Minibinder variants against the C-terminal domain of MaiA

The starting design was a 65-residue minibinder that lay with its first helix across a mostly helical face of its target, the GST C-terminal domain of maleylacetoacetate isomerase MaiA from Aspergillus fumigatus. All structures and binding outcomes here were predicted, and experiments might show something different.

Target sequence: NPEARAVVRTLVDIMSCDVQPVTNLRILKRVAPFGVDRAAWSKDLIEDGFRAYEAIAAKSAGLFSVGDSITMADVCLLPAVWGAERAGVKVEKFPTIYRVAQRLEEEDAVKRAHWRTQPDTPE

Starting binder sequence: SNILEIFVNIKDIDGISDPKDFEKLAMIFFMIQDMKDTGYKEVDEVFLIVRDKNGEERTVRTRLN

In silico complex, binder last:
């Protein structure tokens, strides 16, 4: 379905491209002496990207971001959600994102990947 | 600029129904997200090239710096 594939690509691009400009820690360290709150700046940019994703996903979603099958959009979404939570974003503000992320957390593959990659996961 | 290319083969790019394919992709995307969050400075951009058994290909670009 070419239309669904185009939506998937757009959602992937939002997570890959639109959050990026100030995630560079070297740039954030250079602006911190001038009073820029690094955490607040990152949070705002992540929320902008999530707002864009939510607007599209609200129309395309079924069980997952686009329909009822896992796509590349979902693969990109879940790590972005975890990064957003670390930055202080209240993901619940984005109801479609939140629901899909919770559903993805139920997947055994995600539980295995999440457990192994969590920085503070007990051994 | 330094570009990291990661090549991944899965069964079907249009629908990721195989749990092993999904786990592989999820682990790679978590690694890329961690590189973004920590400011990994040896790489400017990551190109994730996903190919399937039908010859379909998708490239996902993530800019780190």
């Amino acid at each position: 379905n070419p239309e669904a594939r185009a939506v998937v690509r757009t959602l992937v691009d939002i997570m890959s491209c639109d959050v990026q400009p100030v995630t560079n820690l070297r740039i954030l360290k250079r602006v911190a002496p001038f009073g820029v709150d690094r955490a607040a700046w990152s949070k705002d940019l992540i929320e902008d990207g999530f707002r864009a994703y939510e607007a599209i996903a609200a129309k395309s979603a079924g069980l997952f971001s686009v329909g009822d099958s896992i796509t590349m959009a979902d693969v990109c979404l879940l790590p972005a959600v975890w990064g957003a939570e670390r930055a202080g974003v209240k993901v619940e503000k984005f109801p479609t994102i939140y629901r899909v992320a919770q559903r993805l957390e139920e997947e055994d593959a995600v539980k295995r990947a999440h457990w192994r990659t969590q920085p503070d996961t007990p051994e | 600029s330094n570009i990291l290319e990661i090549f991944v083969n899965i069964k079907d790019i249009d629908g990721i129904s195989d749990p092993k394919d999904f786990e592989k992709l999820a682990m790679i995307f978590f690694m890329i997200q961690d590189m973004k969050d920590t400011g990994y400075k040896e790489v400017d951009e990551v190109f994730l090239i996903v190919r399937d058994k039908n010859g379909e290909e998708r490239t996902v670009r993530t800019r780190l710096n």

Along the binder helix, Phe22, Leu25, Phe29 and Phe30 covered a nonpolar target surface that included Ile70, Val75, Pro79 and Trp82. Binder Glu23 paired with target Arg112 and Arg116, and binder Asp37 with target Arg86. A binder loop and strand added contacts alongside. Each variant was built on, and compared with, the best design so far, called the reference.

1. In p.Phe30Met + p.Val60Ile, the original ring had rested against target Leu78, Pro79, Trp82, Ala113 and Thr117, and the valine against target Val12. Predicted binding worsened, and the starting design remained the reference. The variant could not be placed reliably. Flexible methionine may have filled the ring's space poorly, although the two replacements were not separated.

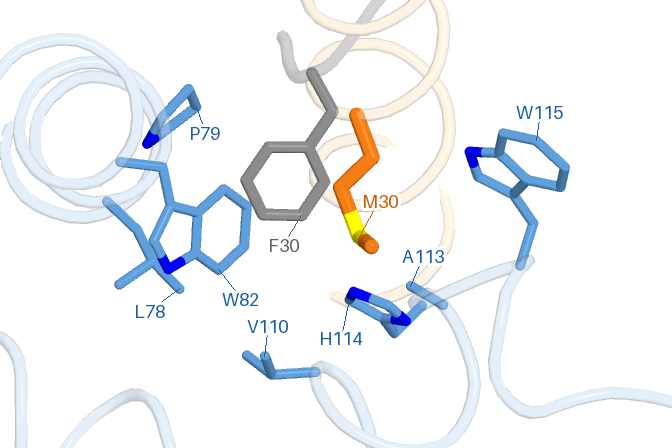
The p.Phe30Met site, with the old side chain in gray, the new one in orange and target residues, including Leu78, Pro79 and Trp82, in blue. In every panel, a dashed line is a polar contact in that particular model; the discussion ignores those that don't recur across predictions.

2. The pair p.Phe30Asn + p.Asn65Tyr changed the same ring and the binder's last residue, which had grazed target Asn24. This variant was expected to bind less avidly than the reference and was dropped. No dependable pose emerged, but a small polar amide was plausibly a poor match for the nonpolar surface under the ring.

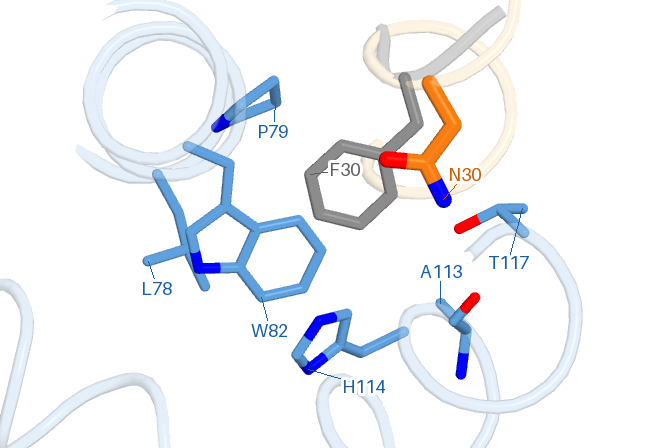
The p.Phe30Asn site near target Pro79, Trp82 and Ala113, with the variant laid onto the reference pose.

3. With p.Asp14Leu + p.Phe30Tyr + p.Leu64Glu, the ring gained a hydroxyl, an aspartate that had paired with target Arg5 was removed, and a leucine with no regular partner became acidic. The modelled interaction was weaker than the reference's, and the variant was set aside with its placement uncertain. Burying the hydroxyl or losing the salt bridge could each have been costly.

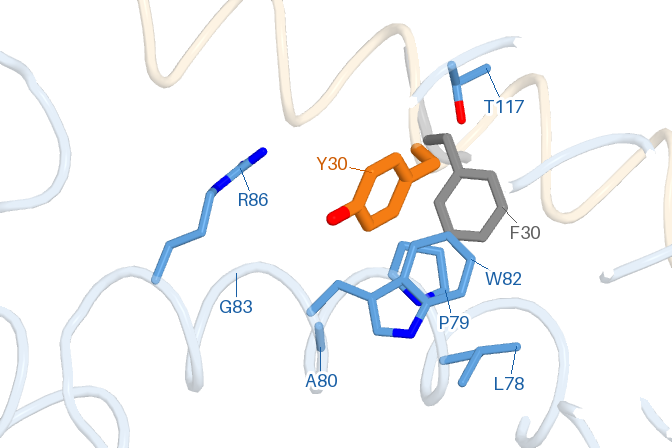
The p.Phe30Tyr site near target Pro79, Trp82 and Gly83, with the variant superposed on the reference pose.

4. Before p.Ile16Thr + p.Arg63Asn + p.Leu64Asp, binder Ile16 had shared a backbone hydrogen bond with target Ile70 and leaned on Thr71 and Met72. Binder Arg63 had brushed target Gln20, while binder Leu64 had made no lasting contact. Computed binding declined, so the reference stayed. The new contacts were unresolved, though smaller, more polar threonine may have anchored the loop less well.

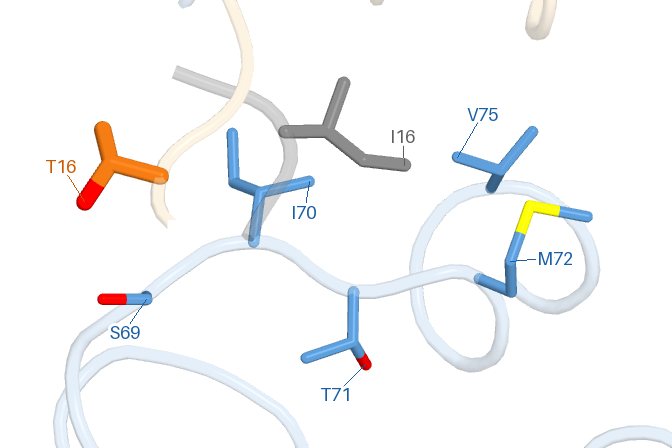
The p.Ile16Thr site beside target Ile70, Thr71 and Met72, with the variant laid onto the reference pose.

5. The replacements p.Gln33Met + p.Lys36Ser altered helix residues that had touched target Pro79 and Gln20, respectively. The variant was predicted to bind less avidly than the reference and was not kept. Without a trustworthy pose, contacts could not explain the loss.

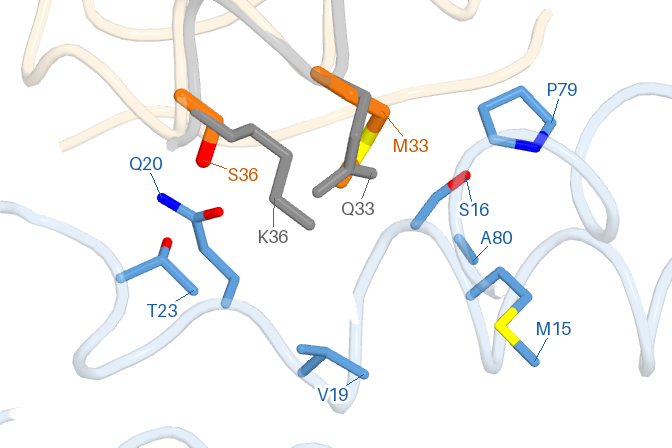
The p.Gln33Met + p.Lys36Ser sites near target Gln20 and Pro79, with the variant superposed on the reference pose.

6. All of p.Ala26Phe + p.Phe29Arg + p.Asp37Glu fell in the binder helix. The alanine had scarcely reached target Val75 and Ala113, the phenylalanine had covered target Met72, Val75, Cys76 and Pro79, and the aspartate had paired with target Arg86. Carrying these replacements, the binder formed a far stronger predicted interaction and became the reference. Its new Phe26 lay against target Asp74, Val75, Leu78, Leu104 and Val110, its Arg29 kept only target Val75, and its Glu37 preserved the salt bridge. Binder Phe22 withdrew from target Val75, Leu104 and Glu107, binder Ile13 and Val50 reached target Met72, and binder Gln33 hydrogen-bonded to target Gln20. Filling a largely nonpolar hollow from position 26 was a plausible explanation, but no variant isolated it.

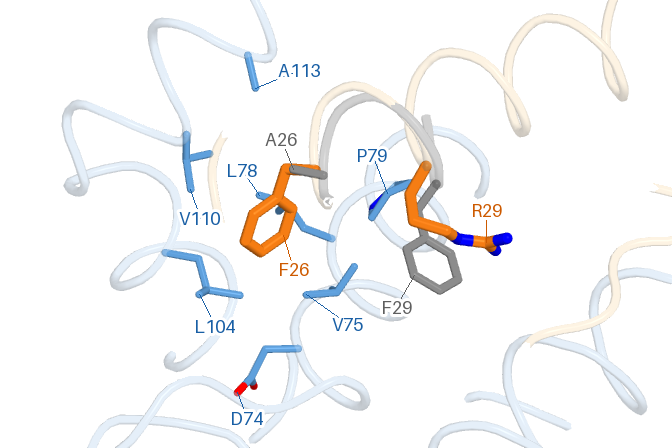
The p.Ala26Phe + p.Phe29Arg sites with target Val75, Leu78, Pro79, Leu104 and Val110.

7. In p.Asp14Leu + p.Phe30Glu + p.Arg61Lys, the old residues had respectively paired with target Arg5, occupied the target patch around Pro79 and Trp82, and skimmed target Ser16. Predicted binding worsened sharply, and the variant was discarded. The binder adopted a different pose in which none of the new residues held a contact. Placing a carboxylate against the nonpolar patch was probably unfavorable, and the lost salt bridge may have added to the cost.

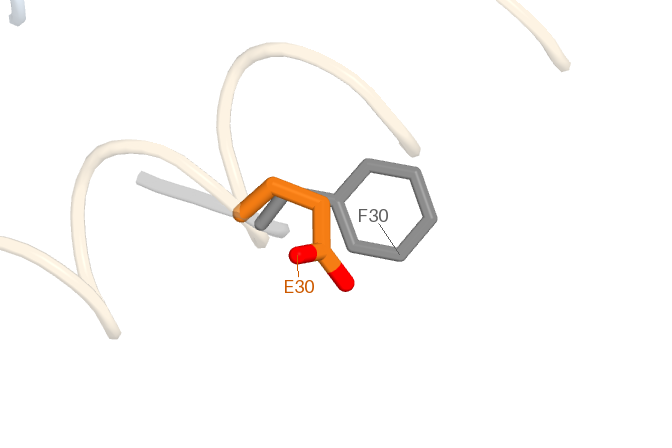
The p.Phe30Glu site, with the old binder laid onto the new pose and no target residue near enough to draw.

8. The set p.Phe22Tyr + p.Lys36Leu + p.Leu64Pro changed a ring lying on target Ile70, Ala109 and Val110, a lysine hydrogen-bonded to target Gln20 and Thr23, and a leucine just reaching target Asn24. The variant was expected to bind far less avidly, leaving the reference in place. In its altered pose, binder Tyr22 hydrogen-bonded to the backbone of target Thr121 and touched target Glu123, while the other new residues had no stable partners. An extra hydroxyl on a nonpolar surface and the loss of the lysine's bonds may both have mattered.

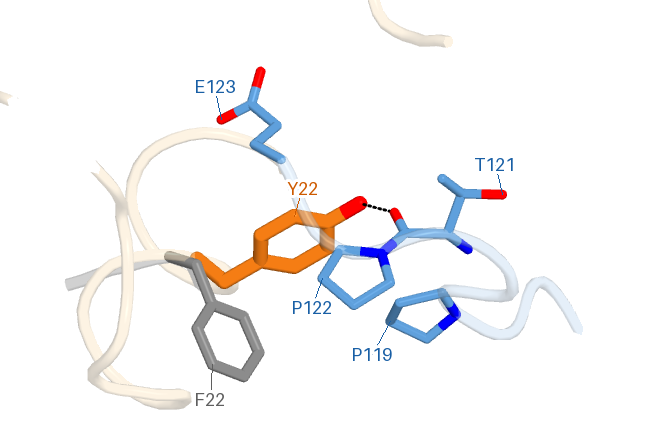
The p.Phe22Tyr site near target Thr121 and Glu123, with the old binder laid onto the new pose.

9. With p.Asp14Gln + p.Lys36Trp + p.Arg58Met, the binder gave up the acidic partner of target Arg5, the same hydrogen-bonding lysine, and a strand arginine lying close to target Arg5 and Arg9. The computed interaction was stronger, and this variant became the reference. Binder Gln14 still touched target Arg5, binder Trp36 lay on target Gln20 and Pro21, and binder Met58 settled against target Arg9, Val12 and Met72. Binder Leu25 also reached that methionine. Exchanging charge repulsion for nonpolar contact at position 58 may have helped, though the gain belonged to the whole set.

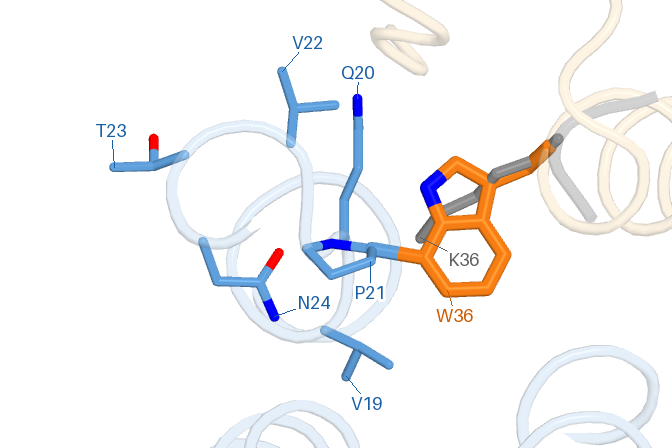
The p.Lys36Trp site with target Gln20, Pro21 and Thr23.

10. The pair p.Arg29Lys + p.Arg63Met replaced one arginine resting on target Val75 and Cys76 and another on target Val22. Predicted binding held about level, and the reference was retained. Binder Lys29 kept the same partners, binder Met63 touched target Pro21 and hydrogen-bonded through its backbone to target Gln20, and binder Phe26 regained target Leu104. The aliphatic stems of lysine and arginine apparently served similarly at position 29.

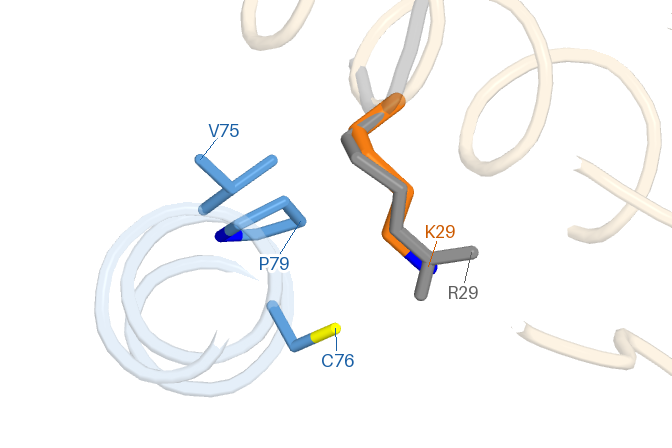
The p.Arg29Lys site with target Val75, Cys76 and Pro79.

11. Before p.Glu23Pro + p.Gln33Ile + p.Arg63Lys, the glutamate had formed salt bridges with target Arg112 and Arg116, the glutamine had touched target Pro79, and the arginine target Val22. The variant was predicted to bind far less avidly than the reference and was dropped. The pose shifted: binder Pro23 touched only target Ala109, the other new residues made glancing contacts, and binder Met27 lost target Arg116 and Thr117. The missing salt bridges probably contributed, and proline may also have disturbed the helix.

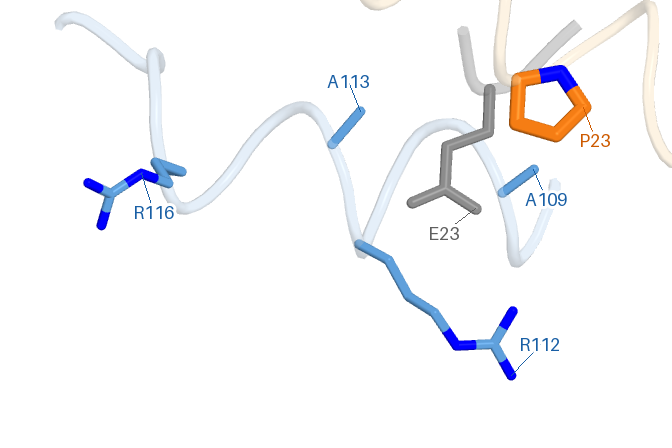
The p.Glu23Pro site with target Ala109, Arg112 and Arg116.

12. In p.Glu37Asp + p.Arg63Lys + p.Asn65Ser, the glutamate had paired with target Arg86, while the arginine and, faintly, the asparagine had met target Val22. The modelled interaction was weaker than that of the reference, which stayed. Binder Asp37 kept the salt bridge, but binder Lys63 only grazed target Gln20, the serine sat free, and binder Met27 lost target Thr117. Several small packing losses may have added up.

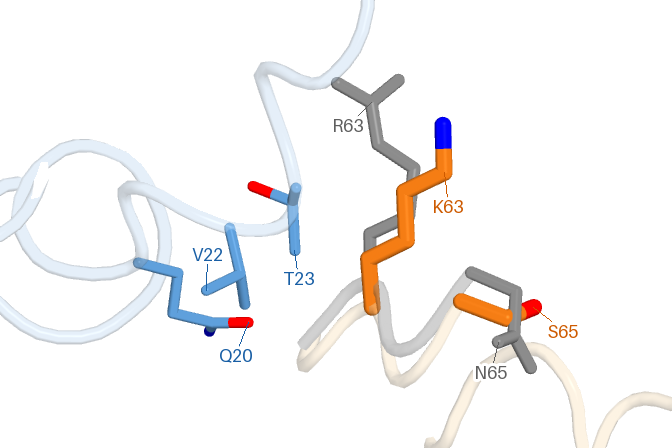
The p.Arg63Lys + p.Asn65Ser sites with target Gln20, Val22 and Thr23.

13. The replacements p.Phe22Leu + p.Trp36Lys removed one ring from target Ile70 and Ala109 and another from target Gln20 and Pro21. Predicted binding improved, making this variant the reference. The leucine kept both partners, the restored lysine touched target Gln20, and binder Glu23 lost target Ala109. These contacts did not explain the gain, though leucine may have fitted more easily beside binder Phe26.

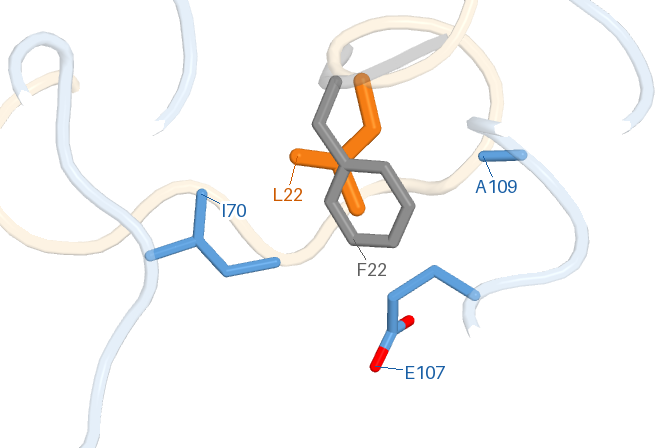
The p.Phe22Leu site with target Ile70, Glu107 and Ala109.

14. The set p.Glu23Pro + p.Phe30Ile + p.Glu56Val changed the partner of target Arg112 and Arg116, the ring spanning target Pro79, Trp82, Ala113, His114 and Thr117, and a glutamate just reaching target Arg5. The variant was expected to bind less avidly than the reference and was not kept. The proline touched only target Ala109, the isoleucine only target Pro79 and Trp82, and the valine nothing consistently. Binder Met27 also lost target Ala113. Lost salt bridges and reduced coverage likely outweighed a new hydrogen bond from binder Gln14 to target Arg5.

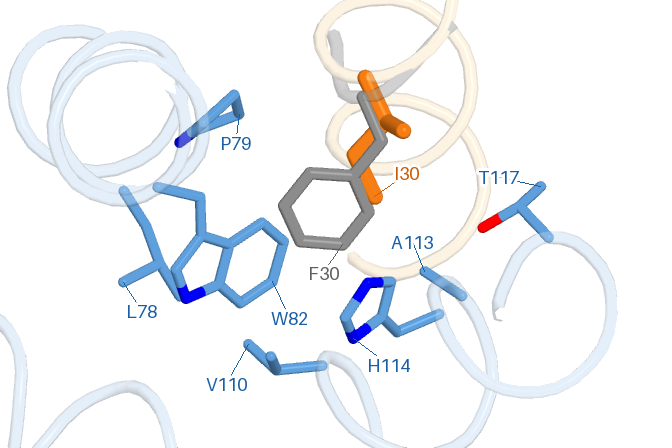
The p.Phe30Ile site with target Pro79, Trp82, Ala113, His114 and Thr117.

15. In the binder loop, p.Lys11Glu + p.Ile13Glu replaced a lysine with no regular partner and an isoleucine lying on target Met72. The computed interaction roughly matched that of the reference, which was retained. Binder Glu11 stayed free, while binder Glu13 touched target Arg5 and formed a salt bridge with target Arg9. Binder Glu56 and Glu57 also engaged these arginines, but binder Val60 lost target Cys76. The polar gains seemed to offset the nonpolar losses.

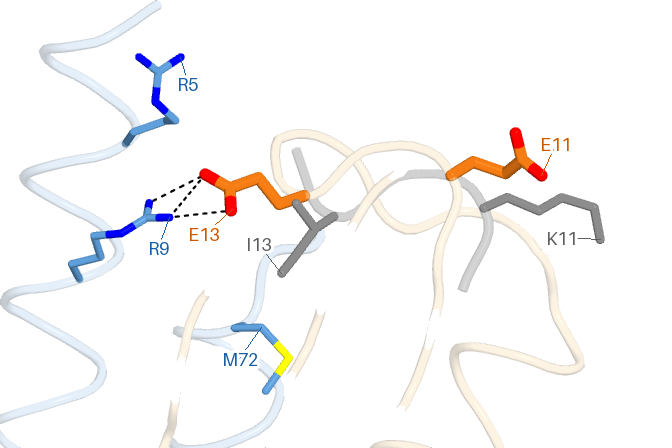
The p.Lys11Glu + p.Ile13Glu sites with target Arg5, Arg9 and Met72.

16. Before p.Gly15Gln + p.Ile16Val + p.Met58Val, the glycine had skimmed target Ser69 and Ile70, the isoleucine had lain along target Ile70 to Met72, and the methionine had met target Arg9, Val12 and Met72. Predicted binding worsened, and the reference stood. Binder Gln15 hydrogen-bonded to target Ser69, and binder Val16 kept the backbone bond to target Ile70. However, binder Val16 and Ile13 no longer reached target Met72, which was the sole partner of binder Val58. The shorter side chains probably left this patch less well covered.

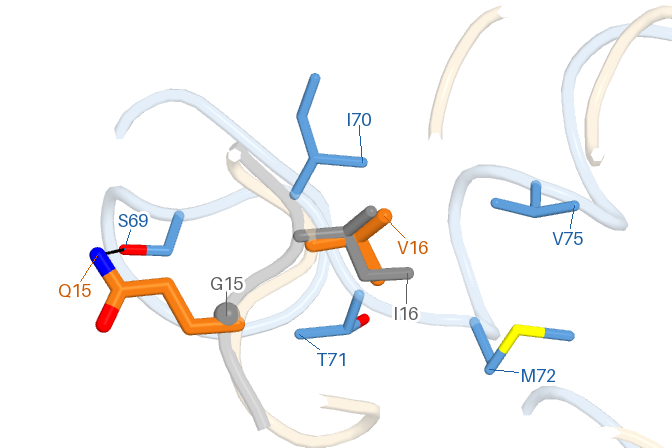
The p.Gly15Gln + p.Ile16Val sites with target Ser69, Ile70, Thr71 and Met72.

The best design overall was variant 13, which differed from the start by p.Asp14Gln + p.Phe22Leu + p.Ala26Phe + p.Phe29Arg + p.Asp37Glu + p.Arg58Met. Its predicted binding was far better than the starting design's, and its interface was modelled with confidence.

Final binder sequence: SNILEIFVNIKDIQGISDPKDLEKLFMIRFMIQDMKETGYKEVDEVFLIVRDKNGEEMTVRTRLN

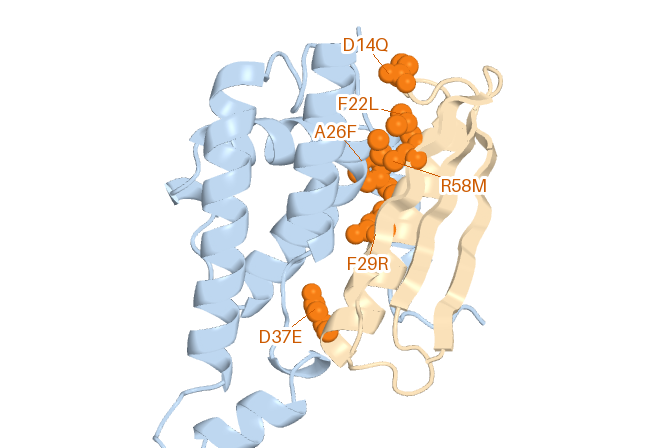
The whole final complex, with the target in pale blue, the binder in pale orange and side chains that differ from the start as orange spheres.

Against this target, the predictions favored a helix with large nonpolar side chains at its center: binder Phe26 against target Val75, Leu78 and Val110, and binder Phe30 against target Pro79, Trp82 and Ala113. Acidic residues flanked them, with binder Glu23 facing target Arg112 and Arg116 and binder Glu37 facing target Arg86. Leucine suited binder position 22, either arginine or lysine served at 29, and the best design kept glutamine at 33 and lysine at 36. Beside the helix, the favored designs covered target Met72 with binder Ile16 and Met58 and kept the backbone hydrogen bond to target Ile70.

The predictions disfavored every variant that replaced binder Phe30, shortened binder Ile16, replaced binder Gln33 or put proline at position 23. They also suggested avoiding a positive charge at binder position 58, next to target Arg5 and Arg9. Because replacements always came in groups, each of these preferences remained an inference.